# Mutating a minibinder against a Brucella intermedia Rrf2 regulator

The target was an Rrf2 family transcriptional regulator from Brucella intermedia.

Target sequence: MLTKKGKYGLKAMVHLAGVTDGQLVSASEIAEKHHIPRKFLDNIFTELRNAGFVLSRKGKGGGFCLARPANEIAIGNIIRALDGALAPIACASKTDYRPCDDCDEDECEVRQMMLDVREAIASVLDHRTLADSRALDIEHAPKSGNLLWD

Starting binder: SIEALERRQRMYEEIYENLQLYLELLGAIIKDAAEQPAPDDPEAIEAYQVLQRAARRIQELLEEVARAMQ

Modelled complex:
């Protein structure tokens, strides 16, 4: 389920997608530019590296870069690597299903609504890559009812 | 039971927060797409419409969840 960690991780990945292939970017540069707390960023890069999304080098001139071409990295897969399943609740997850303790799944209207939400989210996030989203600005997302969905 | 009601309330609060984060992300994607030249590819237009419909459905669900928590 998407959390602030996933949001920060996506901002970091968008930053890396915006630099020349093979150019290394320091964690300090990313944290400062995007106002990401260092505790999140250090953990995020460890997880992203372990998932095969970034490479790191130590030493002078070291840093991070994408491990795969930006057009091969789906936004949904970044979120799954950092926060797990896309579903808002575990009983609506396609990849990490867990039963709900409080309801009968066959008759649960909330579960059915969240399955529909999960499908809508996946239909967008699994088909948009970092290459499609190089200028993405998550911090300035519009509030409800303002832009383009009227 | 009281414990069951409290668990349900926490579940709705978690759903609400999660949907807010997804709406924020989808809104950023919509804004980014709107700041680029309009596509003349029918598949790109369709993808943009799917994105807008998904954001609208999430916003409607946020309002329903908010009412359920009151």

All structures and effects on binding described here were computed, not measured.

## 1. Ala28 and Asp32

Mutating binder alanine 28 to valine and aspartate 32 to methionine lowered predicted affinity. The original residues lay against target Leu136, with Ala28 also meeting target Ile138 and Asp32 meeting target Ala135. The mutant could not be placed reliably; added bulk at either position may have crowded this loop.

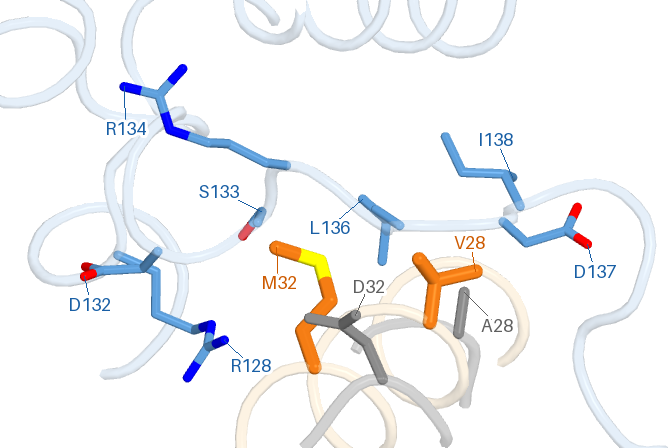
Alanine 28 to valine and aspartate 32 to methionine, overlaid on the earlier pose, with old side chains gray, new ones orange and target residues, including Leu136 and Ile138, blue. In every panel, a dashed line is a polar contact in that particular model; a bond that most other predictions lack is treated as absent in the text.

## 2. Ile29

Changing binder isoleucine 29 to leucine raised predicted affinity, and this mutant became the current lead. Both isomers contacted target Arg128 and Leu136, while binder Leu51 now reached that arginine too. Moving the branch away from the backbone may have suited the helix and its packing.

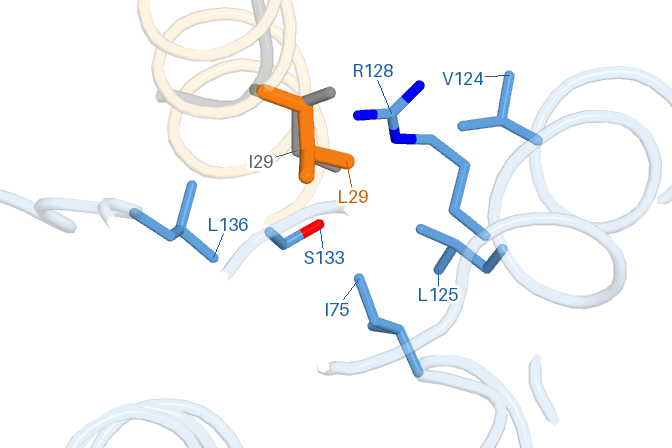
Isoleucine 29 to leucine, with target Arg128 and Leu136.

## 3. Tyr22 and Ala54

With binder tyrosine 22 changed to arginine and alanine 54 to isoleucine, predicted affinity fell sharply. Tyr22 had nestled among target Leu2, Leu86, Ile121 and Leu125, hydrogen-bonding to the backbones of the first two; Ala54 had faced target Ala120. No dependable pose emerged. Burying a charge, crowding the alanine contact, or both could explain this.

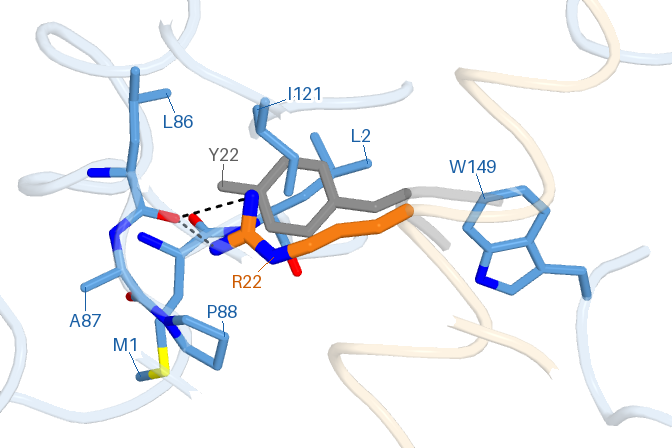
Tyrosine 22 to arginine, with target Leu2, Leu86 and Ile121.

## 4. Ile58

The binder mutation of isoleucine 58 to methionine left computed binding about level. Either side chain rested on target Val117 and Ile121, suggesting that this hydrophobic surface accepted more than one shape.

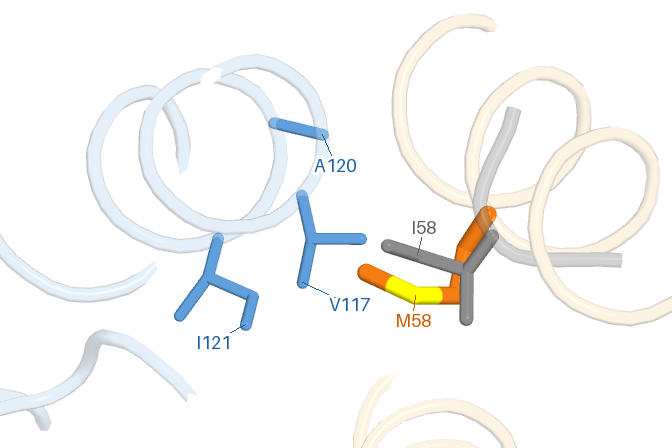
Isoleucine 58 to methionine, with target Val117 and Ile121.

## 5. Tyr48

Switching binder tyrosine 48 to valine made no clear difference to predicted affinity. Neither residue touched the target consistently, which probably made the ring dispensable.

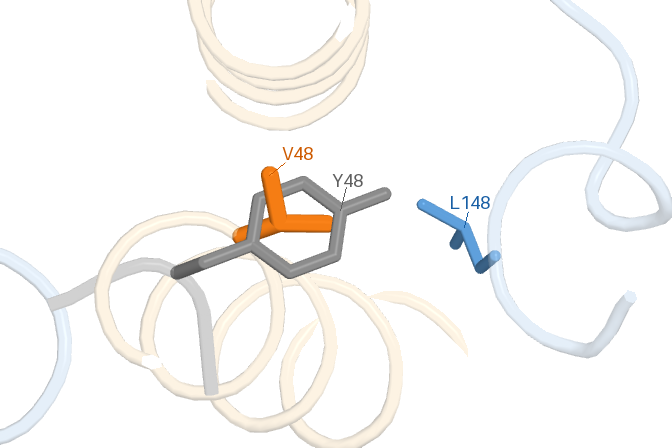
Tyrosine 48 to valine, with target Leu148.

## 6. Val50

After binder valine 50 was mutated to threonine, predicted affinity held steady. Both similarly sized residues only grazed target Ser123 and Val124, and the new hydroxyl apparently found no useful partner.

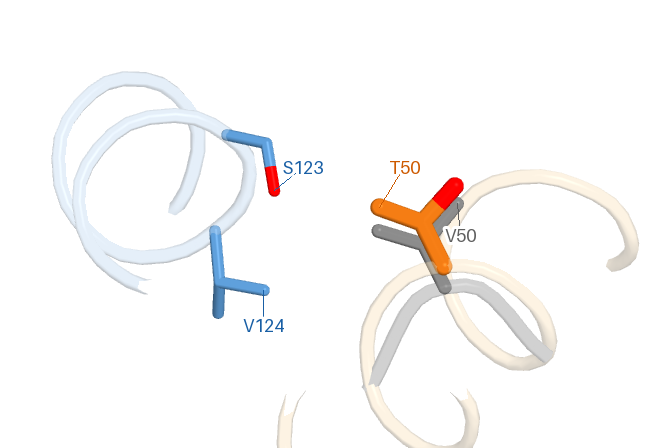
Valine 50 to threonine, with target Ser123 and Val124.

## 7. Gln36

The binder mutant carrying glutamine 36 to arginine roughly matched the current lead in silico. This loop position went from having no lasting contact to brushing target Arg134 and Ala135, seemingly too lightly to matter.

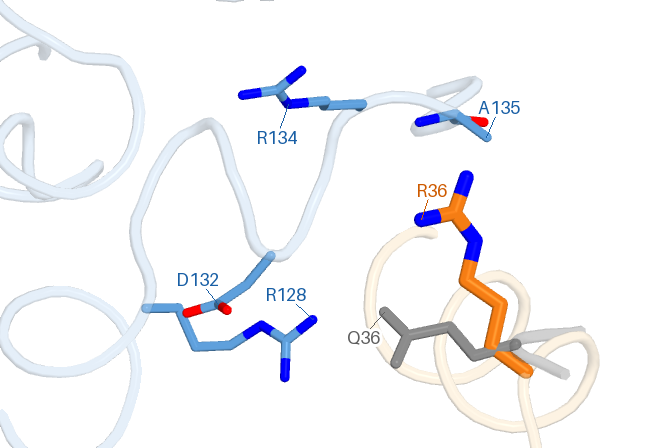
Glutamine 36 to arginine, with target Arg134 and Ala135.

## 8. Ile15 and Leu25

Mutating binder isoleucine 15 to phenylalanine and leucine 25 to tyrosine was predicted to diminish binding greatly. Ile15 had engaged target Ile89 and Met114, and Leu25 had sat against target Leu10, Leu125 and Ile138. The mutant's placement was uncertain; one or both rings may have been too large for these hydrophobic sites.

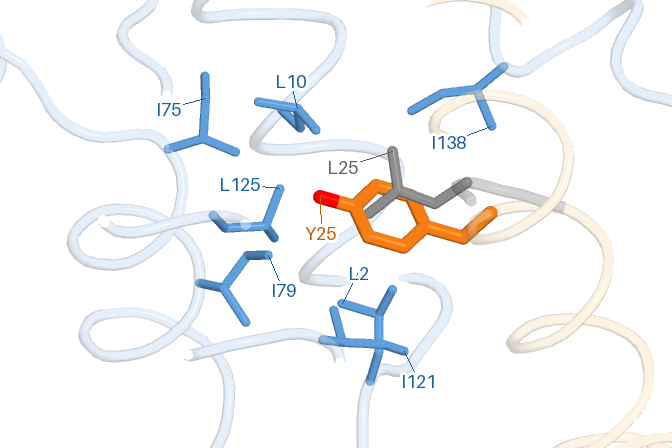
Leucine 25 to tyrosine, with target Leu10, Leu125 and Ile138.

## 9. Tyr22

When binder tyrosine 22 alone was changed to valine, computed binding went down steeply. No reliable complex was obtained. Valine is hydrophobic, but lacks both the reach to span target Leu2, Leu86, Ile121 and Leu125 and a hydroxyl for backbone hydrogen bonds. This isolated loss pointed to the tyrosine as an anchor.

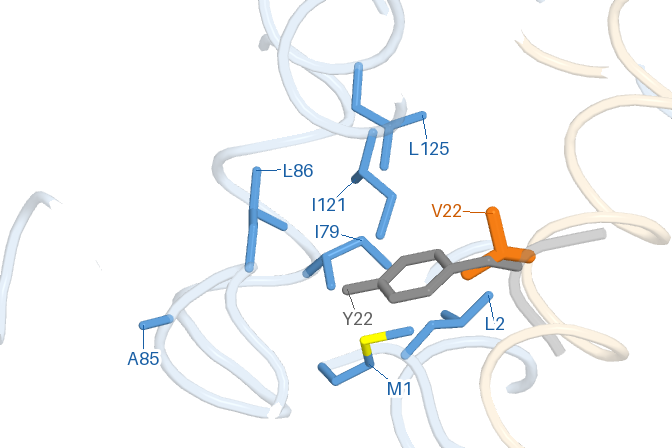
Tyrosine 22 to valine, with target Leu2, Leu86, Ile121 and Leu125.

## 10. Glu14

Changing binder glutamate 14 to phenylalanine left predicted affinity essentially unchanged. The ring settled against target Met1, which the glutamate had only skimmed. Extra packing on this terminal residue apparently offered little.

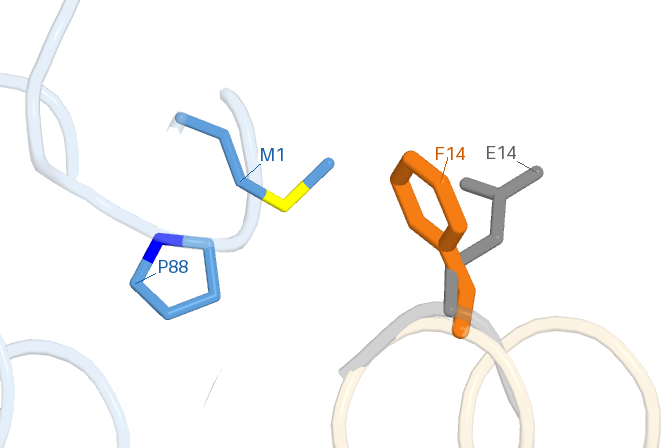
Glutamate 14 to phenylalanine, with target Met1 and Pro88.

## 11. Arg7 and Glu14

The binder mutant combining arginine 7 to tyrosine with glutamate 14 to tyrosine underperformed the current lead in silico. Tyr14 leaned on target Met1, but position 7 lost its salt bridge to target Asp102, and binder Tyr22 stopped packing against target Leu86. Since a ring at 14 had been tolerated, the lost charge pair was a plausible cause, though it was not isolated.

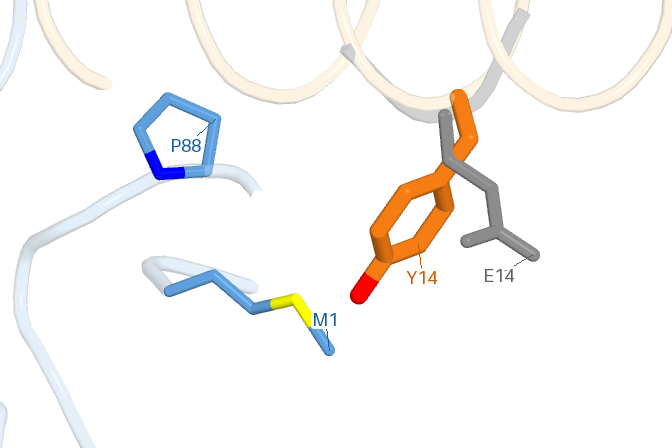
Glutamate 14 to tyrosine, with target Met1 and Pro88.

## 12. Leu25 and Lys31

With binder leucine 25 mutated to lysine and lysine 31 to arginine, predicted affinity decreased greatly. The mutant had no trustworthy pose. Lys31 had lacked a stable target partner and its replacement kept the charge, so the likelier problem was a lysine among hydrophobic target Leu10, Leu125 and Ile138.

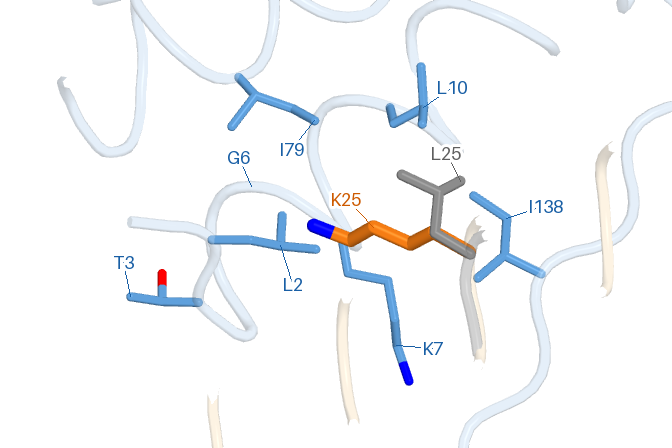
Leucine 25 to lysine, overlaid on the earlier pose, with target Leu10 and Ile138.

## 13. Met11

Mutating binder methionine 11 to tryptophan sent computed binding down. Methionine had lightly touched target Ile89 and Val110; the indole pressed against both and against target Cys100, while binder Leu51 lost target Arg128. These contacts did not clearly explain the decline.

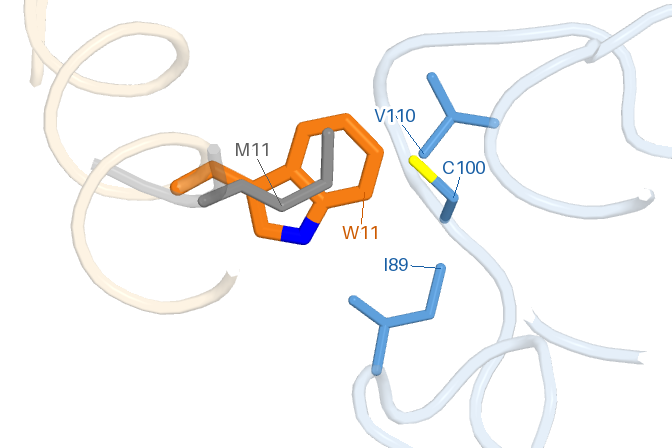
Methionine 11 to tryptophan, with target Ile89, Cys100 and Val110.

## 14. Glu14 and Leu26

Changing binder glutamate 14 to aspartate and leucine 26 to phenylalanine was predicted to boost binding greatly, and both mutations entered the current lead. Where Leu26 had met target Val124, Phe26 also covered target Ile121 and Leu125. Asp14 gave up a faint contact with target Met1. Fuller hydrophobic coverage may have helped, but neither mutation was tested alone.

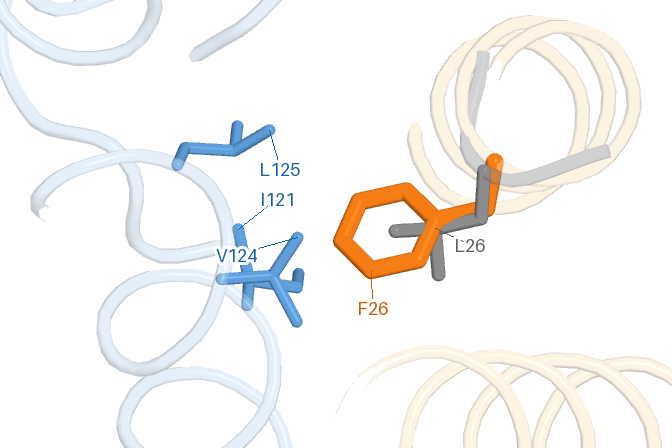
Leucine 26 to phenylalanine, with target Ile121, Val124 and Leu125.

## 15. Gly27

The binder mutation of glycine 27 to asparagine had no evident effect on predicted affinity and was not kept. Glycine had just brushed target Ala141, Pro142 and Leu147. Asparagine lay against target Pro142 and hydrogen-bonded to the backbone there and at Lys143, perhaps merely replacing bonds to water.

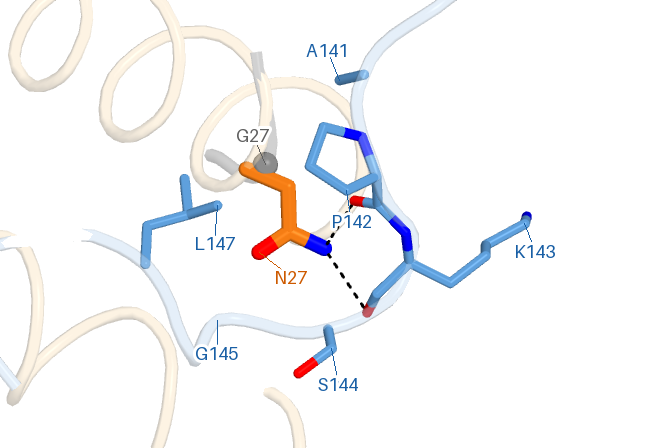
Glycine 27 to asparagine, with target Pro142 and Lys143.

## 16. Leu21 and Arg56

After the binder mutations leucine 21 to phenylalanine and arginine 56 to phenylalanine, predicted affinity fell far below the current lead's. Position 21 kept target Leu2 but traded target Thr3 for Lys7, while position 56 lost target Trp149. Either a poorly fitting ring at 21 or the missing arginine–tryptophan contact could have been responsible.

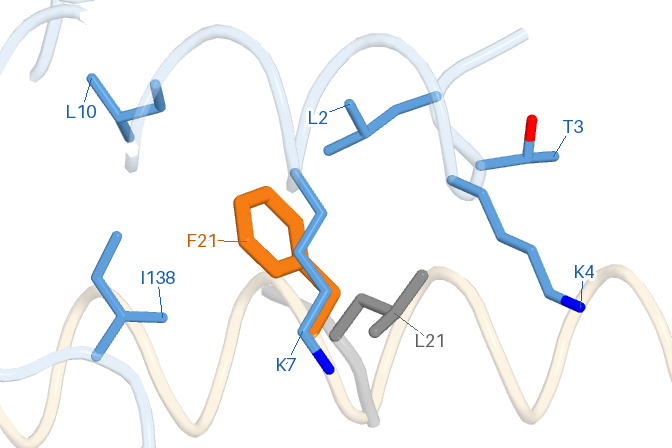
Leucine 21 to phenylalanine, with target Leu2, Thr3 and Lys7.

## 17. Asn18 and Phe26

The binder mutant pairing asparagine 18 to serine with phenylalanine 26 to leucine outperformed the current lead in silico and replaced it. Ser18 kept the hydrogen bond to the target Leu2 backbone and shifted its packing from target Pro88 to Met1. Elsewhere, binder Arg8 gained a salt bridge to target Asp106, and binder Tyr12 a hydrogen bond to target Glu109. The restored Leu26 only grazed target Ile121 and Val124, so the smaller serine may have allowed a reseating that outweighed the lost ring contacts.

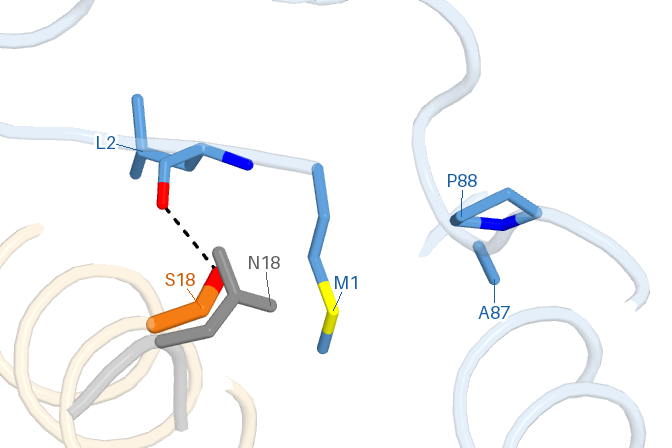
Asparagine 18 to serine, with target Met1, Leu2 and Pro88.

## The final design and what the predictions favored

Mutant 17 was the best overall, with predicted affinity far above the start. It carried isoleucine 29 to leucine, glutamate 14 to aspartate and asparagine 18 to serine, with position 26 back at its original leucine.

Final binder: SIEALERRQRMYEDIYESLQLYLELLGALIKDAAEQPAPDDPEAIEAYQVLQRAARRIQELLEEVARAMQ

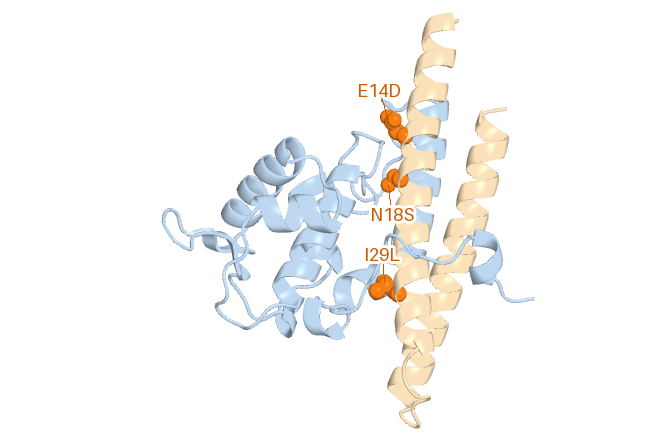
The final complex, with the target pale blue, the binder pale orange and side chains that differ from the start as orange spheres.

The predictions favored an interface built around binder Tyr22, with its ring among hydrophobic residues and hydrogen bonds to the target backbone at Leu2 and Leu86. Around it they favored binder leucines: Leu21 against target Leu2, Leu25 against target Leu10 and Leu125, and Leu29 against target Arg128 and Leu136. Binder position 58 accepted isoleucine or methionine against target Ile121.

Short polar side chains at binder positions 14 and 18 were favored only within paired mutations, and both leucine and phenylalanine at 26 appeared in improved designs. The final model also paired binder Arg8, Glu24 and Arg57 with target Asp106, Lys7 and Asp116, respectively.

The predictions argued against replacing binder Tyr22 or placing tryptophan at 11. On the weaker evidence of double mutants, they also disfavored charge or a ring at 25, rings at 7, 15, 21 or 56, and added bulk at 28, 32 or 54.